User: How does this minibinder sit on its target, the cyanobacterial UPF0102 protein PCC7418_1074?

Target: MVSLGELGEQVTAQWLQGQGWEILASRWRCRWGELDLVAYDRASTLSFVEVKTRQSRNWDADGLLAITSQKQRKLYRSAQMFLSAYPQFSELICRFDLALVKARLLSSERDCKTSLPPVTLNSPIFYHGYELTLTTYLEGID

Starting design: MKELYEEIMKLAEEGVKEAKKKLDKELAVSIFFALIKYLQEKGGPEVVREAGRILWRMFIRALKEIEEELEREKQ

Predicted complex (target, then binder):
């Protein structure tokens, strides 16, 4: 039942938590769109994290360009709705981050864990039948 | 440190120039990810944050410029 995109979001959330961030929301929906992850550094910064997960293919130019300004406008509107719904965070510095996750479907021989192990950048984990690797995390991409 | 930052920026500028000369979007993407990986392996948190943001902007702009030039060559 868990989609590949949701698995990538869970891997990213686990890594962020290991970096000291609190995950305030995942897959938060409003009329303008969906926020993949909303993270708080427990100090001054709120991050809206876009997570892109791909199986079997490297990222190409069209894939990277698709992350550009049109999607950011909807993301920006959704972030504004989040801040309106949770005004206790409205004074924080807000930024948009990008996480890229690589996925590979595993053969049936390996037993994957039902709970997420700790996640390290560029180190694969085995979860829900996939090998998942957070390969790239970019802060403040607008 | 500062030397890593300067090295990364120099390689990025050279990579963007070459990709644009060849009008090769996929070369730009390959260089971008190679530089991000190098930065993530060698850099401290502040350098990774700053350089990563700059690399993203440089390479996205380069991809858009290559697309525009390819369109101009059609007409």
């Amino acid at each position: 039942m868990v989609s590949l995109g949701e698995l990538g979001e869970q891997v990213t959330a686990q890594w962020l938590q290991g970096q000291g961030w609190e995950i305030l929301a995942s897959r938060w929906r409003c009329r303008w769109g969906e926020l993949d992850l909303v993270a708080y550094d427990r100090a001054s910064t709120l991050s809206f994290v876009e997570v892109k997960t791909r199986q079997s293919r490297n990222w190409d130019a069209d894939g990277l360009l698709a992350i550009t300004s049109q999607k950011q406008r909807k993301l920006y509107r959704s972030a504004q709705m989040f801040l309106s719904a949770y005004p206790q965070f409205s004074e924080l510095i807000c930024r948009f981050d990008l996480a890229l996750v690589k996925a590979r479907l595993l053969s049936s021989e390996r037993d994957c864990k039902t709970s997420l192990p700790p996640v390290t950048l560029n180190s694969p984990i085995f979860y829900h039948g996939y090998e998942l690797t957070l390969t790239t995390y970019l802060e403040g991409i607008d | 440190m500062k030397e890593l930052y300067e090295e990364i920026m120099k390689l990025a500028e050279e990579g963007v120039k070459e990709a644009k000369k060849k009008l090769d979007k996929e070369l730009a993407v390959s260089i971008f990810f190679a530089l991000i990986k190098y930065l993530q392996e060698k850099g401290g948190p502040e350098v990774v944050r700053e350089a990563g943001r700059i690399l993203w902007r440089m390479f996205i702009r380069a991809l858009k410029e290559i697309e525009e030039e390819l369109e101009r060559e059609k007409q």

Reply: It binds, in the model, through its second and third helices. Binder V29, F33, W56, I60 and L63 cover a largely hydrophobic surface around target L64, while K25 and R49 form salt bridges with target D62 and E139. All structures and outcomes here are predictions, with no measured affinities behind them.

User: With that design as the baseline, what do the binder swaps Q40E and L63M do?

Reply: The variant ranks far worse, and the model cannot place it reliably. In the baseline, Q40 hydrogen-bonds to the backbone of target T135, and L63 rests against target A61, L64 and L65. Either swap could be responsible.

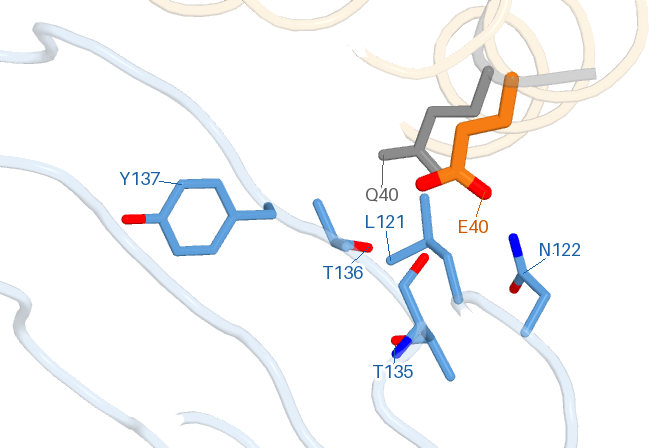
Q40E overlaid on the baseline pose near target L121 and T135, with the old side chain gray, the new one orange and target residues blue. Here and below, any dashes link polar atoms that lie close in one sampled model; a bond that most other predictions lack is treated as absent in the text.

User: What about F33Y, R49E, L63D and E67R?

Reply: By the model, this variant is far less likely to bind, and its position is uncertain. R49E would turn the attraction to target E139 into repulsion, and L63D would put a charge against leucines. Both are plausible costs, though neither is isolated.

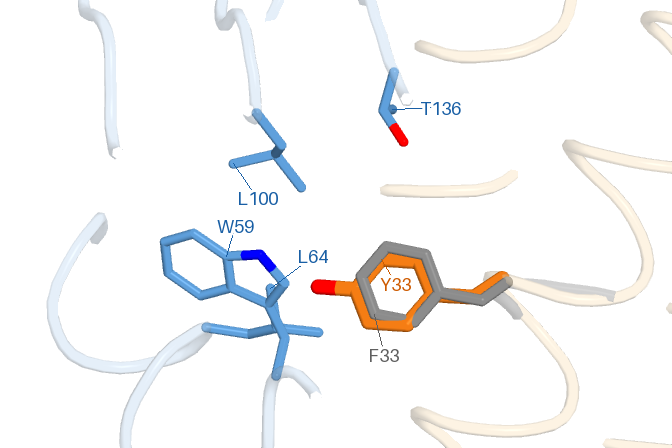
F33Y overlaid on the baseline pose near target W59, L64 and L100.

User: And E26D with F33I?

Reply: That ranks worse. The shorter D26 loses its hydrogen bond to the backbone of target A61. Where F33 lies against target W59, L64 and L100, I33 only grazes W59.

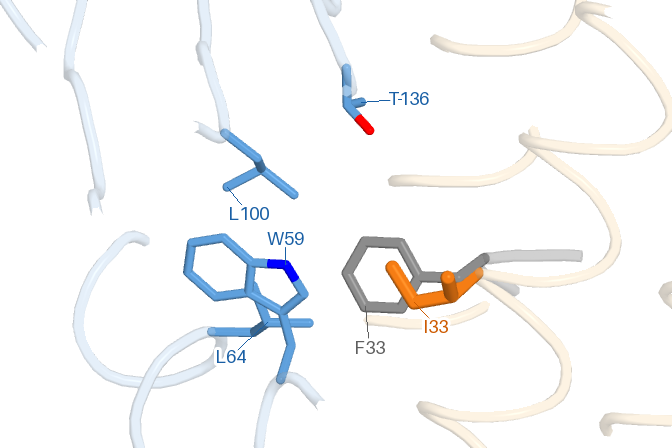
F33I beside target W59, L64 and L100.

User: How do K25R, F33Q, R49K and R53N fare?

Reply: They rank worse, although R25 and K49 preserve the salt bridges. Q33 trades hydrophobic contact for a hydrogen bond to target T135, while binder Q40 loses its own bond there. N53 also has less contact with target G140 than R53 does.

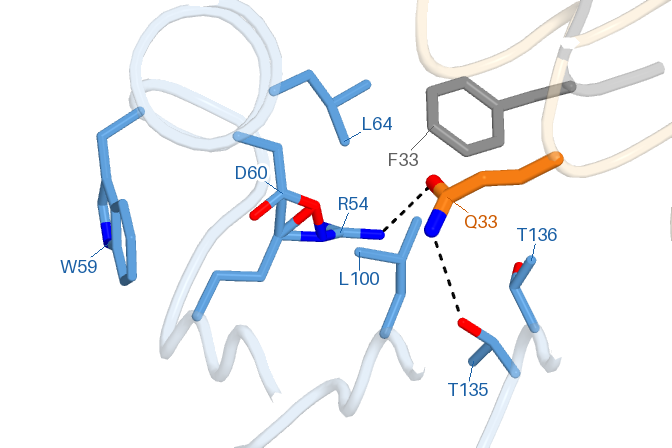
F33Q among target W59, L64, L100 and T135.

User: What happens with M1Q, I8V, V29A and I36V?

Reply: The variant ranks better and becomes the baseline, with all four swaps kept. Positions 1 and 8 have no lasting target contact. The smaller A29 still meets target D60 and A61 but gives up L64, which binder F32 now reaches. V36 settles against target L138, and binder R53 gains a hydrogen bond to the backbone of target G140. Smaller side chains may let the helices seat better, but no single swap can be credited.

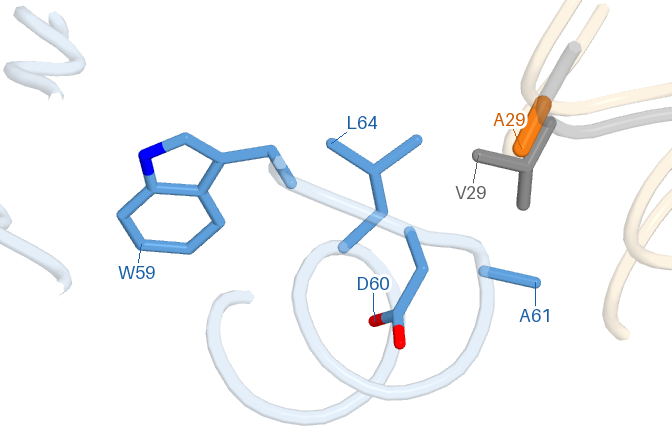
V29A beside target D60, A61 and L64.

User: What about R49E with I60V?

Reply: Binding is far less likely, by the model, and no dependable pose emerges. E49 again sets an acid opposite target E139. Valine also offers less surface where binder I60 meets target L64 and T68.

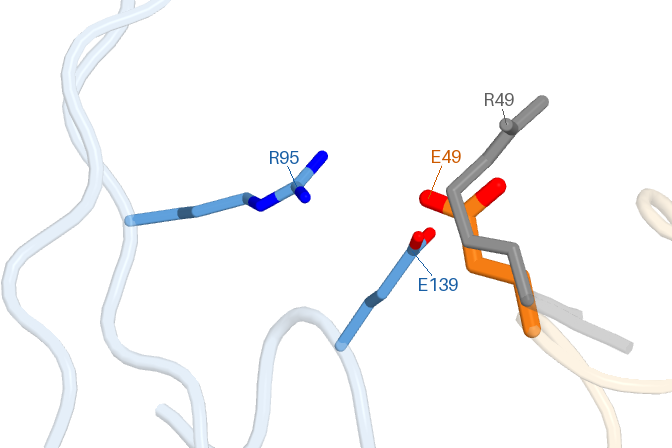
R49E near target R95 and E139.

User: And A29E, R49K, R53K and L63Y?

Reply: This variant ranks far worse, with no trustworthy placement. E29 would bring a negative charge beside target D60, and Y63 might crowd the surface around target L64 and L65. Both explanations are inferences from the baseline.

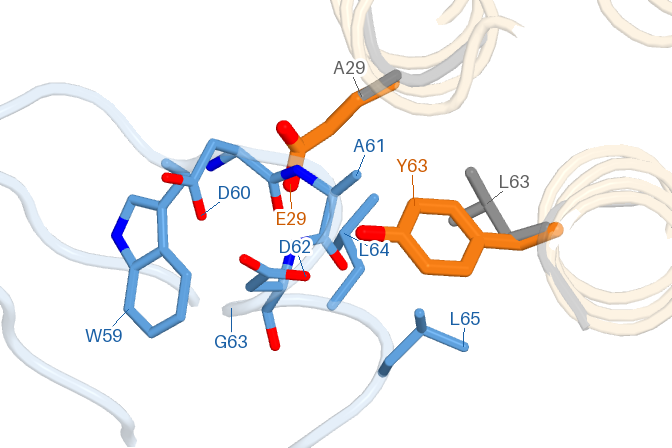
A29E and L63Y overlaid on the baseline pose near target D60, A61, L64 and L65.

User: What do E26K and V36T do?

Reply: They rank worse. K26 removes the like-charge pairing with target D60 but finds no stable partner. T36, similar to valine in shape but more polar, only brushes target T136 and L138. The bond from binder R53 to target G140 also disappears.

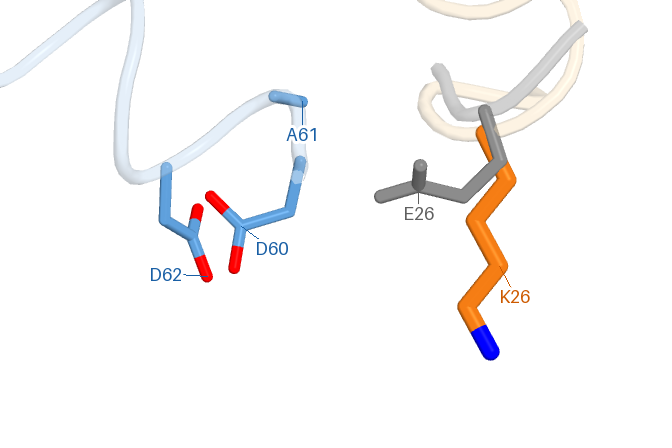
E26K near target D60, A61 and D62.

User: How about F33L with P45K?

Reply: By the model, this variant is more likely to bind, and both swaps join the baseline. L33 keeps target W59 but gives up L64 and L100, while K45 just grazes target Q19. Binder K25 and E26 now nestle against target A61. The contacts don't clearly explain the gain, but position 33 evidently need not be aromatic.

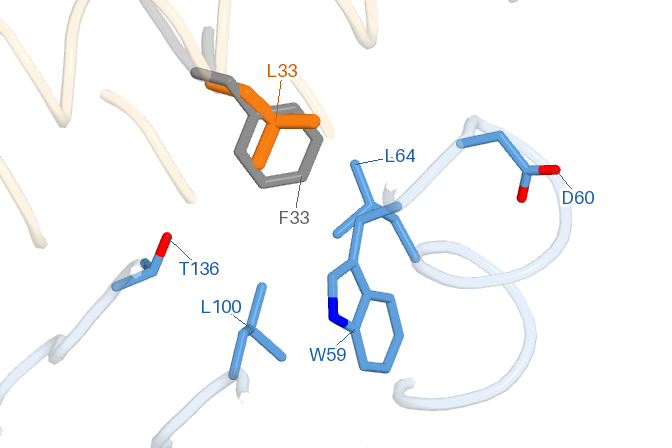
F33L near target W59, L64 and L100.

User: What about E26Q and L63T?

Reply: The pair ranks far worse. Q26 removes the charge near target D60 and D62 and hydrogen-bonds to the backbones of target W59 and A61. T63, however, keeps only target L65, losing A61 and L64. That reduced hydrophobic cover may contribute.

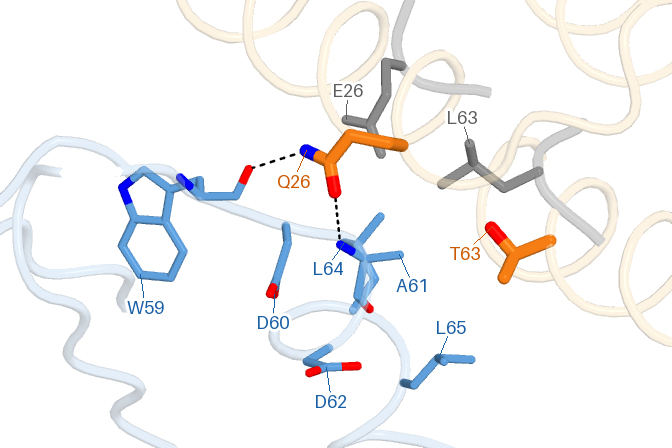
E26Q and L63T near target W59, A61, L64 and L65.

User: And E26Q paired with K64N?

Reply: It ranks worse. Q26 makes the same backbone bonds, and binder position 64 touches the target only lightly before and after. Binder A29 loses target D60, and K37 loses target N122, so a small shift in seating may be involved.

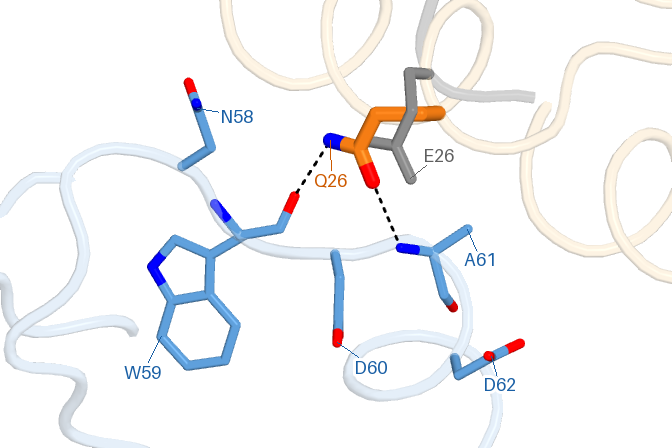
E26Q beside target W59, D60, A61 and D62.

User: What if E26Q comes with F59A?

Reply: That variant is far less likely to bind, by the model. Q26 bonds as before, but the salt bridge from binder R49 to target E139 is gone. Binder position 59 has no consistent target contact with either side chain, so the phenylalanine may support the binder's own fold. Each Q26 variant also loses the contact between A29 and target D60, though E26Q never appears alone.

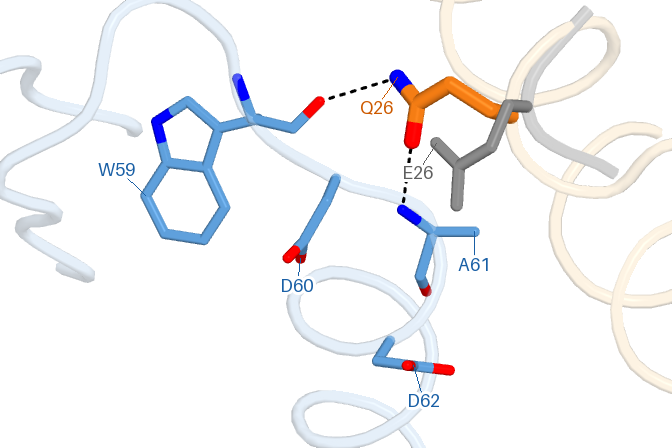
E26Q near target W59, D60 and A61.

User: How do K37Q, W56N, L63W and K64I fare?

Reply: They rank far worse, leaving the binding mode unresolved. Binder W56 spans target I67, T68, L98, L138 and I141, a patch that a small, polar asparagine is unlikely to cover. W63 may also be too bulky for its site.

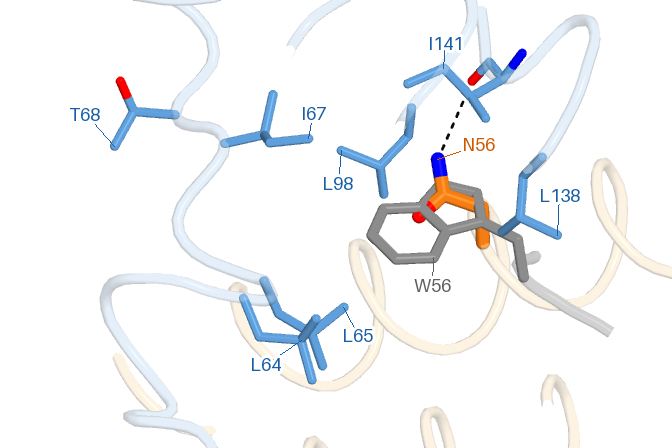
W56N near target I67, L98, L138 and I141.

User: What about E26F, L33R, I60A and K64Q?

Reply: The model finds binding far less likely and settles on no clear pose. R33 puts a charge where leucine meets target W59, A60 removes most of the side chain covering target L64 and T68, and F26 brings a ring to an acidic loop. Their effects cannot be separated.

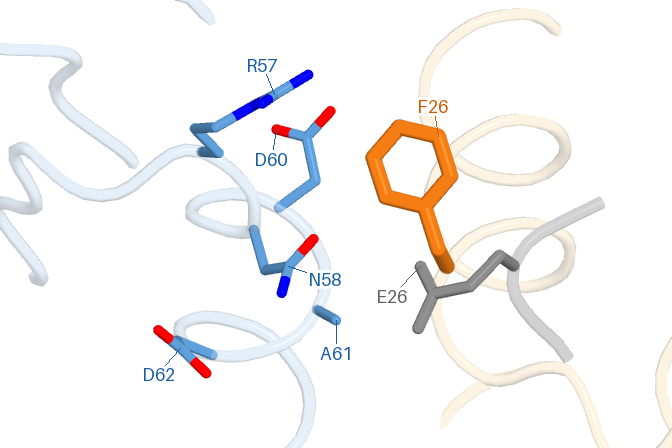
E26F near target D60, A61 and D62.

User: And K25R with K45Q?

Reply: This ranks worse. R25 keeps the salt bridge to target D62, and Q45 gains contact with target W15 and a hydrogen bond to the backbone of Y137. Meanwhile, binder E26 rests less closely against target A61, and K37 loses target N122. New contacts alone do not guarantee a better ranking.

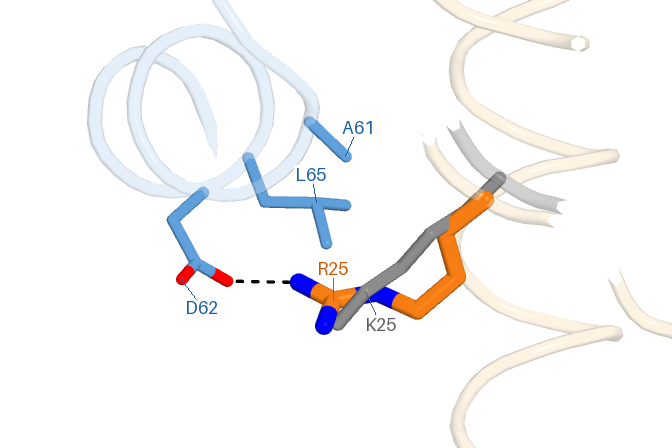
K25R beside target A61, D62 and L65.

User: What do K25N, K37T, R53S and W56L do?

Reply: The result ranks far worse. N25 loses the salt bridge to target D62, T37 leaves target N122, and S53 only skims target E139 and G140. L56 retains target L98, L138 and I141 but no longer reaches I67 or T68. Shortening all four side chains probably thins the interface too much.

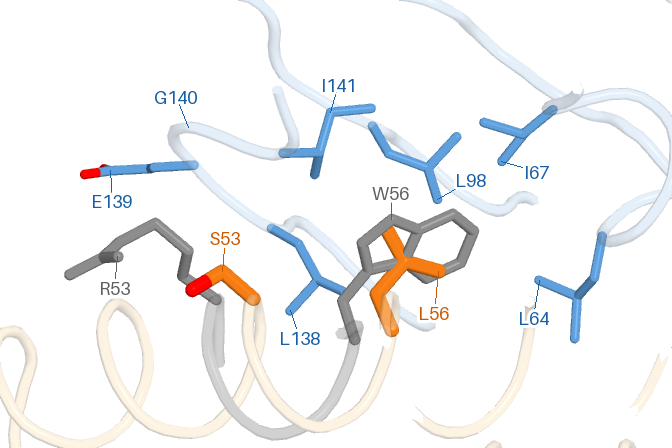
W56L and R53S near target I67, L98, L138 and G140.

User: Which design is best overall?

Reply: The baseline carrying M1Q, I8V, V29A, F33L, I36V and P45K. It ranks far better than the start, and its predicted interface is confident.

Final design: QKELYEEVMKLAEEGVKEAKKKLDKELAASIFLALVKYLQEKGGKEVVREAGRILWRMFIRALKEIEEELEREKQ

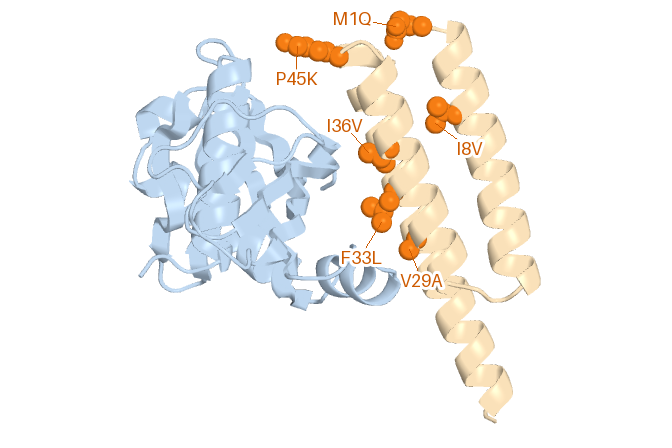
The final complex, with the target pale blue, the binder pale orange and side chains that differ from the start shown as orange spheres.

User: So what does this target want from a binder?

Reply: The predictions favor a hydrophobic center, with binder W56 spanning the patch around target I67, L98 and L138, and I60, L63 and F32 gathered around target L64. Alongside, they favor compact nonpolar side chains: A29 by target A61, L33 by W59 and V36 by L138.

At the edges, they favor positive binder K25 and R49 opposite target D62 and E139, a long R53 reaching target G140, and Q40 bonding to the backbone of target T135 and Y137. Binder E26 bonds to target A61, and no variant replacing it ranks better, despite the nearby acids.

They argue against an acid at binder position 49, smaller side chains at 56 or 60, polar ones at 33 or 36, and replacing L63 or F59. Because every variant combines swaps, these preferences remain inferences about individual positions.